The target was a bacterial winged helix-turn-helix transcriptional regulator from the Terrabacteria group. The site was a mostly helical surface, with exposed hydrophobic side chains among charged and polar ones.

Target sequence: MASDPFKALGDPHRRAIVELLGKGPRSVQEIADDLPISRPAVSRHLRLLKSARLVIDESKGARRLYQLHGAGVEAAQKYLDEVWGEAAARFRLLAENTKPARRKR

The binder was a 118-residue nanobody, numbered here sequentially rather than by an antibody scheme.

Starting sequence: QGQLVESGGGLVQPGGSLRLSCADAGDTFSNAMMAWYRQAPGKERELVARIYLSVYIKYADFVKGRFTISRDNAKSTLYLQMNSLKPEDTAMYYCARGPLGSGGRIYWGQGTRVTVSA

Predicted complex (target, then binder):
């Protein structure tokens, strides 16, 4: 089983950071401006997301911008394919061995 | 665990558009992995699109840019915008909530019917 890339996303603030970065690169200050947590807390969350390979940073002029790690996104998609493949296979086995409950309109 | 309730299906001409909605009565929507599946008569249910955190989005190959999955966490609602519809898109469309980890199960809505015919 591939390692779970979403372990670091158990924290709601880290989830919020990832959603912001999905809209484009952001500095620590830009993230802190949009979330109800301090700049040092944002920096700590970004370090954890970096170590989980979910984000990367790069310098762009005088600014340090964080963004989603492209290879990390691809790895997460592969993991989701495995997780949903397992769940879908289990659903098919249940359907073959039992009739689904019929719900009235 | 809440129920999933789809709406927005209907009869539409080829080339037309529909927007499907799925209301999730559960209290964990913001961290849920959500999907749309479809099932045409005589066929197995197949993935249309999958989304987590509005970031990790996958579309089936047959979508080819015509559909857009999205979610609104404030309304606990999943959407599928369907454009350039074709007769082969005719199917029952199901909202699904699925696991983030191994061993979980998929929870299904009742479905909403989409019919695309001249």
């Amino acid at each position: 089983m591939a390692s779970d890339p979403f372990k670091a996303l158990g924290d709601p603030h880290r989830r919020a950071i990832v959603e912001l970065l999905g809209k484009g690169p952001r500095s620590v200050q830009e993230i802190a401006d949009d979330l109800p947590i301090s700049r040092p807390a944002v920096s700590r969350h970004l370090r954890l997301l970096k170590s989980a390979r979910l984000v990367i940073d790069e310098s762009k002029g005088a600014r340090r911008l964080y963004q989603l790690h492209g290879a990390g996104v691809e790895a997460a998609q592969k993991y989701l394919d495995e997780v949903w493949g397992e769940a879908a296979a289990r659903f098919r086995l249940l359907a073959e061995n039992t009739k689904p409950a019929r719900r009235k309109r | 665990q809440g129920q999933l309730v789809e709406s927005g299906g209907g009869l539409v001409q080829p080339g037309g558009s529909l927007r499907l909605s799925c209301a999730d009565a559960g209290d964990t929507f913001s961290n849920a992995m959500m999907a749309w599946y479809r099932q045409a008569p005589g066929k197995e249910r197949e993935l249309v699109a999958r989304i987590y955190l509005s970031v990790y989005i996958k579309y089936a190959d047959f979508v080819k840019g015509r559909f857009t999955i999205s979610r609104d966490n404030a309304k606990s609602t999943l959407y599928l915008q369907m454009n350039s519809l074709k007769p082969e898109d005719t199917a029952m469309y199901y909202c699904a909530r699925g696991p983030l980890g191994s061993g979980g199960r998929i929870y299904w809505g009742q479905g909403t019917r989409v019919t695309v015919s001249a």

All structures and effects described came from a prediction model, not from measurement, and real binding may differ.

At the start, binder M33, A35, Y37, R50, A96 and I106 surrounded target W84. In the binder's CDR2 loop, Y56 lay against target F6, V73 and A76, while R50 and K58 paired with target D81. Binder N31, in CDR1, met target R15, and CDR3 ran along the target helix from V83 to R90. Each design was made by editing the best binder so far, called the template, and was compared with it.

Engineered into the template, M33F/Y56K/L100Y loosened predicted binding greatly. The model could no longer place the binder reliably. Binder M33 had rested on target L80 and W84, Y56 had covered a hydrophobic patch, and L100 had only grazed the target. Burying a charged lysine on that patch was a plausible cost, although the three edits could not be separated.

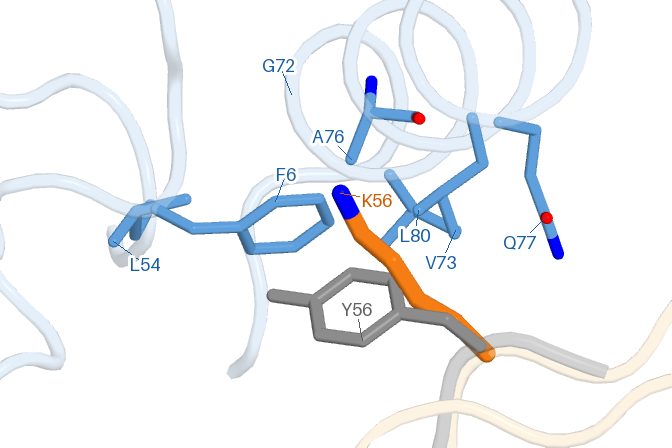
Y56K laid onto the template's pose near target F6, V73 and A76, with the old side chain gray, the new one orange and target residues blue. Here and below, any dashes link polar atoms that lie close in one sampled model; only those that persist from model to model count as bonds in the text.

There was reason to expect that P99I/G101M made binding weaker. In CDR3, P99 had sat against target V83 and A87, with G101 at the fringe. Neither replacement held a steady contact, and the loop lost its hydrogen bonds to target E86 and R90. Proline restricts a backbone and glycine permits unusual turns, so replacing them may have reshaped the loop.

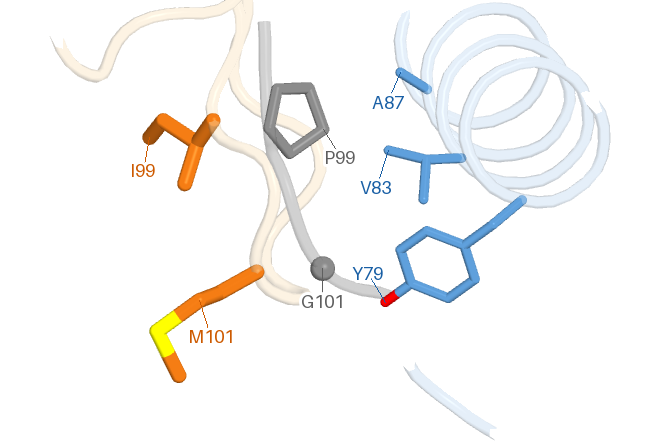
P99I and G101M beside target Y79, V83 and A87.

My guess from the prediction was that R50N/L100F weakened binding severely. No dependable bound arrangement emerged. Binder R50 had done two jobs, lying against target L80 and W84 while forming a salt bridge with target D81. Short, neutral asparagine probably could do neither well, though the phenylalanine at peripheral binder position 100 may also have contributed.

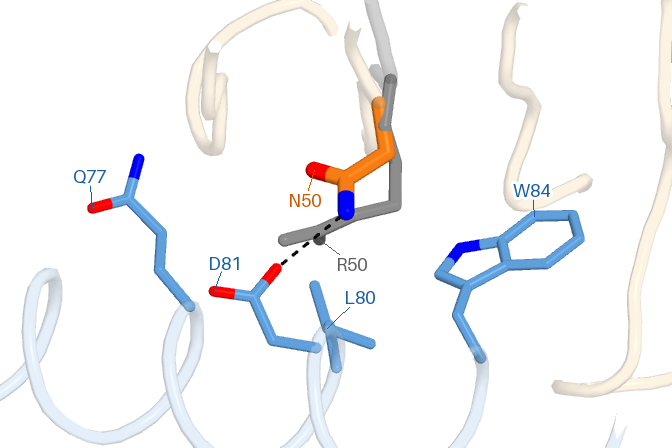
R50N among target Q77, L80, D81 and W84.

Let's talk about L53Y/G104W. It hurt predicted binding badly and left the binder's position uncertain. Binder L53 had leaned on target R15 and E19, and the backbone of binder G104 had hydrogen-bonded to target R90. Large rings might have crowded either place, and losing glycine might have strained CDR3.

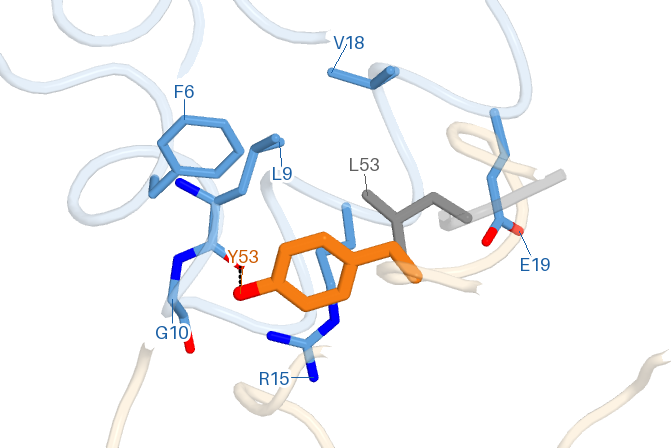
L53Y near target R15, V18 and E19.

Computed for T28N/K58R/L100R: tighter binding to the target. This design became the template. Binder R58 kept the salt bridge to target D81, N28 in CDR1 now brushed target R15, and R100 stayed marginal, near target F6 and Y79. Elsewhere, binder M33, R45 and L53 gained contacts with target F6, F91 and V18, respectively. Arginine's broad charged group may have suited the aspartate better than lysine did, but no edit was tested alone.

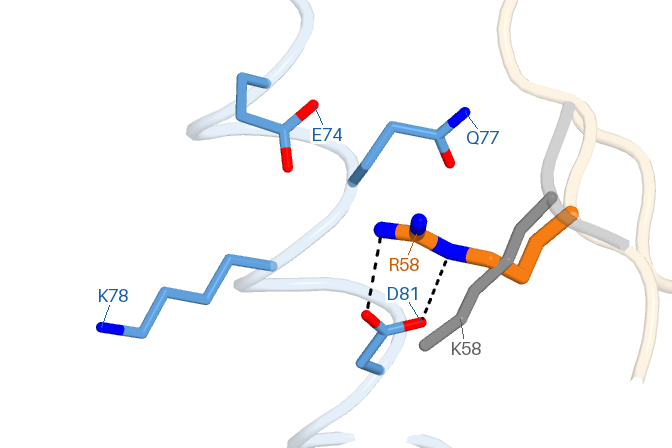
K58R beside target E74, Q77, K78 and D81.

Built into the new template, R97F/G101L loosened modelled binding sharply. In CDR3, L101 reached target F6 and L9, whereas F97 lost the arginine's faint touch on target W84. Binder M33 and Y52 both came away from target F6, and binder S54 lost a backbone hydrogen bond to target E19. The leucine seemed to have won its contact by displacing others, a reminder to look beyond the edited residue.

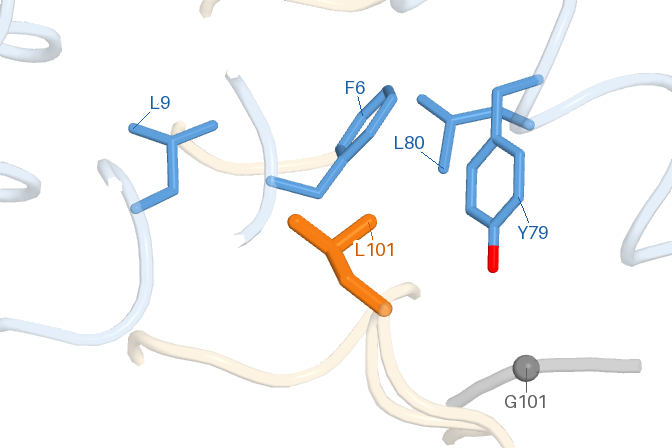
G101L near target F6, L9, Y79 and L80, with the old binder laid onto the new pose.

There was reason to expect that M33Y/R50L made binding far weaker. The model found no convincing way to seat this binder. Both original side chains had touched target L80 and W84. Leucine could not replace the salt bridge from binder R50 to target D81, and tyrosine brought a hydroxyl toward a hydrophobic cluster. Either could have explained the loss.

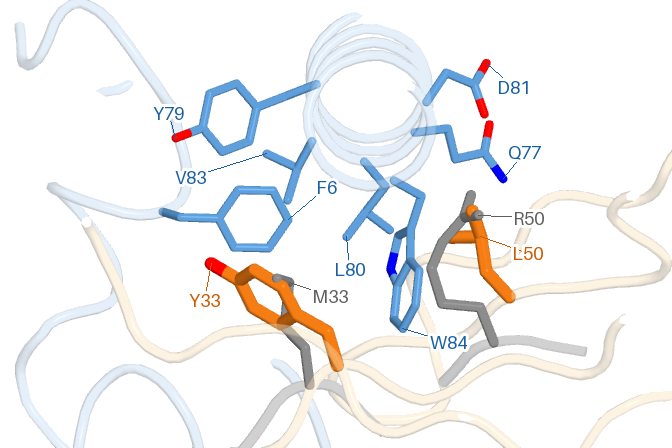
M33Y and R50L with target F6, L80, D81 and W84.

My guess, going by the model, was that M33F/R100L left binding about unchanged, and the template was kept. Binder F33 met target F6, L80 and W84 just as methionine had, while L100 remained at the margin. Unless the edits cancelled each other, phenylalanine was tolerated at 33 and arginine mattered little at 100. That also made M33F a less likely cause of the first design's decline.

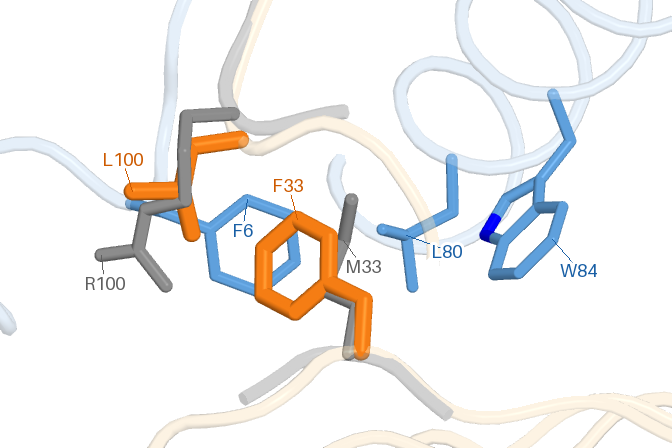
M33F and R100L with target F6, L80 and W84.

Consider Y52R/S54G/G104Q. It hurt predicted binding greatly, and no trustworthy complex was obtained. Binder Y52 had covered target F6 and L9, S54 had hydrogen-bonded to target E19, and G104 had bonded through its backbone to target R90. A charge facing hydrophobic residues, a missing hydroxyl and a less flexible CDR3 were all possible costs.

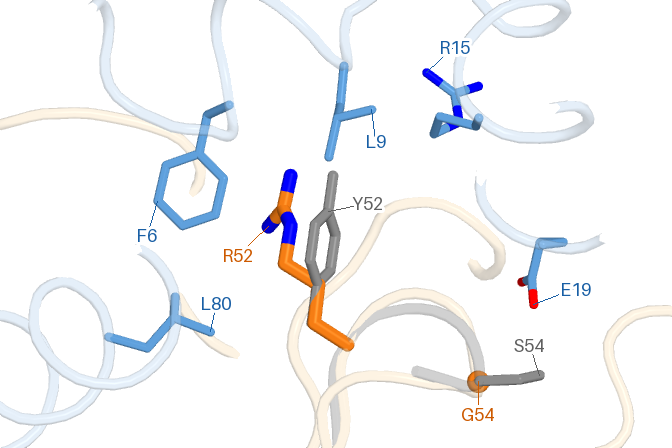
Y52R and S54G laid onto the template's pose near target F6, L9 and E19.

Computed for A35W/L53W/Y56I: much weaker binding. The binder had no well-defined placement. Its small A35 had fitted directly against target W84, where a tryptophan probably lacked room. The design also enlarged binder L53, which had touched target R15 and V18, and removed the ring that had lain on target V73, A76 and Q77.

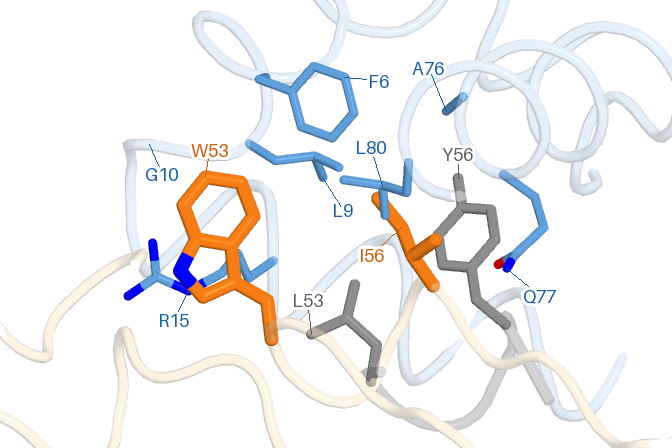
Y56I and L53W near target L9, R15, A76 and Q77.

Introduced into the template, S54N/V55Y/A96I loosened predicted binding by a wide margin. Binder Y55 extended from target L68 to G22 and V73, and binder I96 touched target F91 as well as W84. However, N54 lost the serine's hydrogen bonds to target E19, binder I57 lost its backbone bond to target Q77, and binder I106 left target W84. The added bulk may have shifted the binder enough to break these contacts.

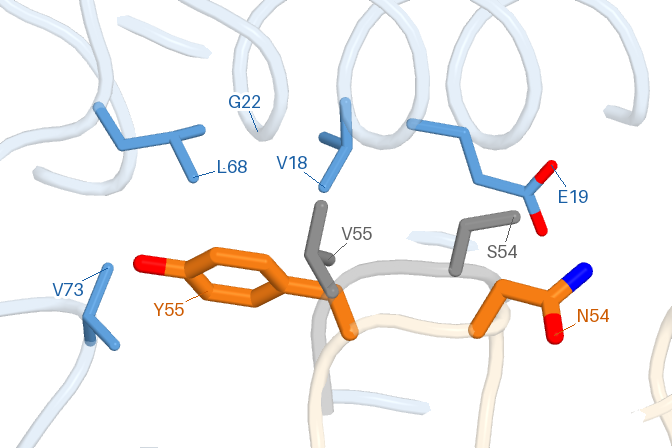
V55Y and S54N beside target E19, G22, L68 and V73.

There was reason to expect that Y56F/I57Q made binding stronger, and both edits entered the template. Binder F56 kept target V73, A76 and Q77 and added L9 and L80. Binder Q57 preserved the backbone hydrogen bond to target Q77, and neighboring R58 gained a salt bridge to target E74. Dropping the hydroxyl plausibly let the ring settle further into the hydrophobic patch, though the glutamine may have shared the credit.

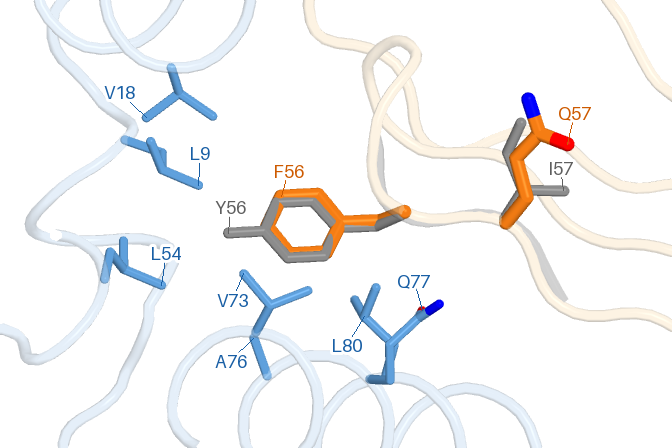
Y56F and I57Q with target L9, V73, A76, Q77 and L80.

My reading of the prediction was that S54H/F56A/G103Y weakened binding drastically. The model could not settle on a complex. Alanine removed the ring spanning the target's hydrophobic patch, histidine replaced the serine bonded to target E19, and tyrosine replaced a CDR3 glycine that had skimmed target E86. The missing ring was a natural suspect, but not the only one.

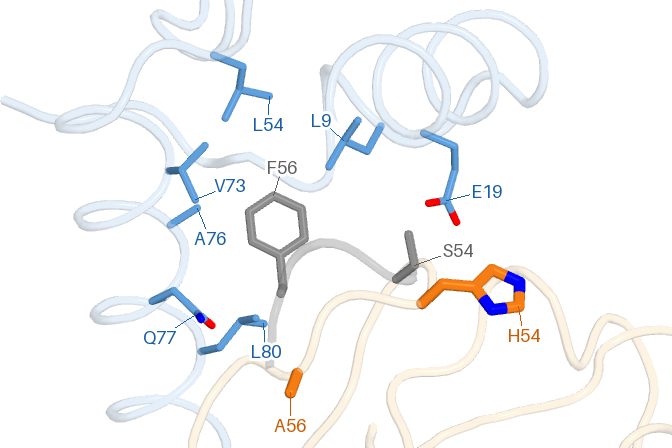
F56A and S54H laid onto the template's pose near target L9, E19, V73 and L80.

Let's turn to M34R/R97Q. It made no clear difference to predicted binding and was not carried forward. Both binder positions had only glancing contact with target W84, before and after, and nearby contacts were both gained and lost. Although position 34 lay between two interface residues, its side chain probably pointed away from the target.

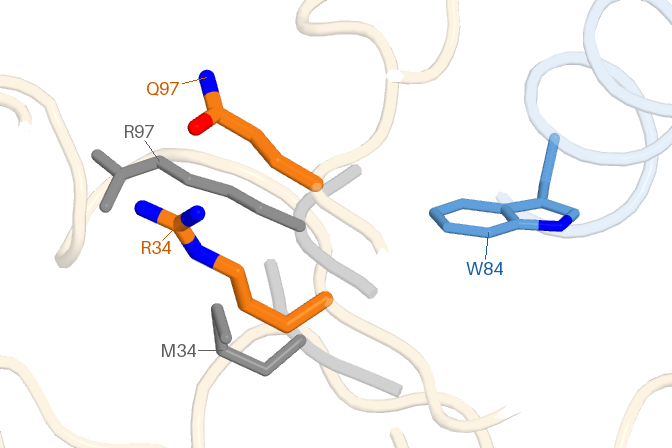
M34R and R97Q near target W84.

Computed for R58Q/I106F: far weaker binding. In CDR3, F106 retained target W84, A87 and A88 and added F91, but binder R45 lost its own contact with that residue. In CDR2, neutral Q58 gave up the salt bridges to target E74 and D81. The lost charge pairing probably outweighed anything the ring offered, although the ring might itself have been disruptive.

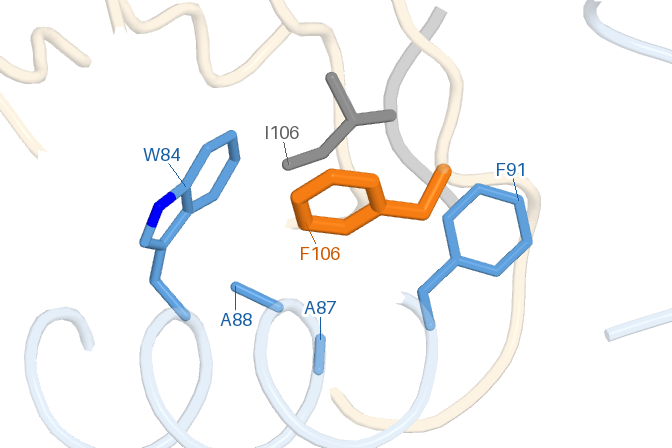
I106F against target W84, A87, A88 and F91.

Engineered into the template, N31E/M34D/R58Y loosened computed binding greatly. Binder E31 made only slight contact with target R15, on which asparagine had rested, and neither D34 nor Y58 engaged the target steadily. Once again, a large decline accompanied the loss of the salt bridges to target E74 and D81, supporting a role for positive charge at binder position 58.

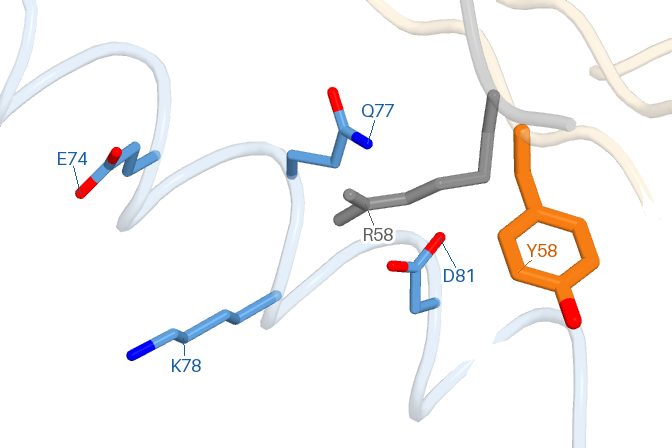
R58Y beside target E74, Q77, K78 and D81.

There was reason to expect that M33I/G98M/P99W made binding weaker. Binder I33 kept the methionine's partners, and M98 gained a hold on target V83 and W84. Yet W99 lost the proline's contacts with target V83, W84 and A87, and binder S102 no longer bonded to target E86. Both designs that replaced P99 lost this bond, suggesting that proline helped to position the loop.

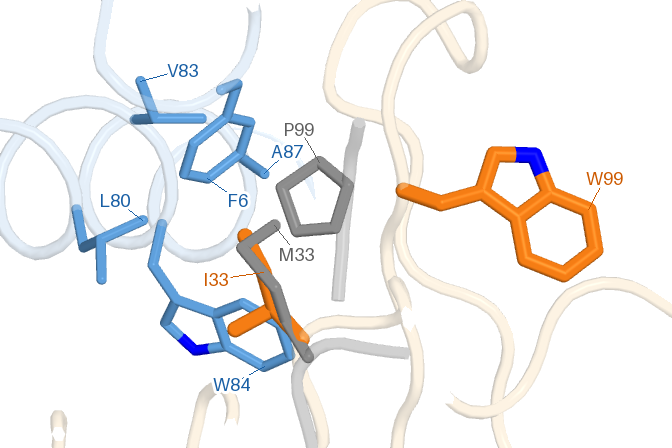
M33I and P99W with target F6, L80, V83, W84 and A87.

My guess from the model was that N31D/M33L strengthened binding, and this design became the template. Binder D31 stayed against target R15 and added a salt bridge, while L33 kept target F6, L80 and W84. Aspartate supplied a complementary charge with almost no change in shape. That was the most visible explanation, though a better fit by leucine could not be excluded.

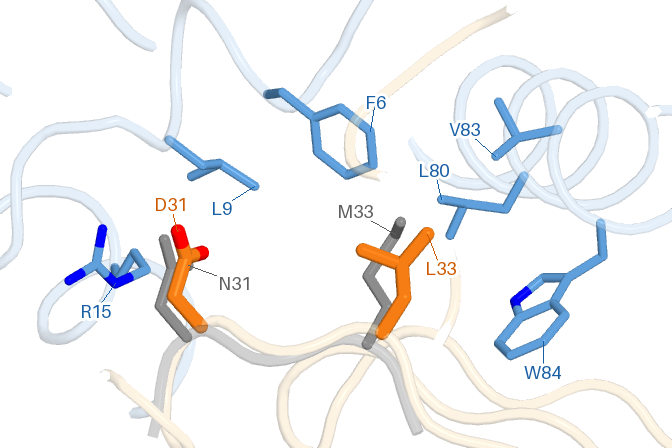
M33L and N31D with target F6, R15, L80 and W84.

The best design overall therefore carried T28N/N31D/M33L/Y56F/I57Q/K58R/L100R. It was predicted to bind far better than the starting nanobody, with a confidently modelled interface.

Final sequence: QGQLVESGGGLVQPGGSLRLSCADAGDNFSDALMAWYRQAPGKERELVARIYLSVFQRYADFVKGRFTISRDNAKSTLYLQMNSLKPEDTAMYYCARGPRGSGGRIYWGQGTRVTVSA

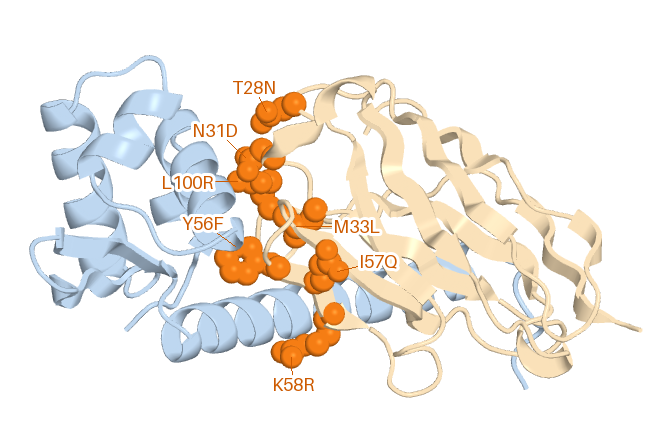
The whole final complex, with the target pale blue, the binder pale orange and side chains that differ from the start as orange spheres.

Taken together, the predictions favored a close hydrophobic fit around target F6, L80 and W84. On the binder, this meant a nonpolar residue such as leucine at 33, small A35 and A96, aromatic Y37 and Y52, and I106. They also favored phenylalanine at binder position 56, reaching target L9, V73 and A76, and proline at 99, against target V83 and A87. Around that core they favored matched polar partners: binder R50 and R58 for target D81, R58 also for target E74, binder D31 for target R15, and binder S54 for target E19.

The predictions disfavored designs that removed the positive charge at binder position 50 or 58, put charge at 52 or 56, replaced P99 or the CDR3 glycines, or placed large rings at 35, 53 or 55. Because edits always came in groups, these preferences remained inferences. Larger side chains often found new contacts, but predicted binding fell when established salt bridges and hydrogen bonds were lost along the way.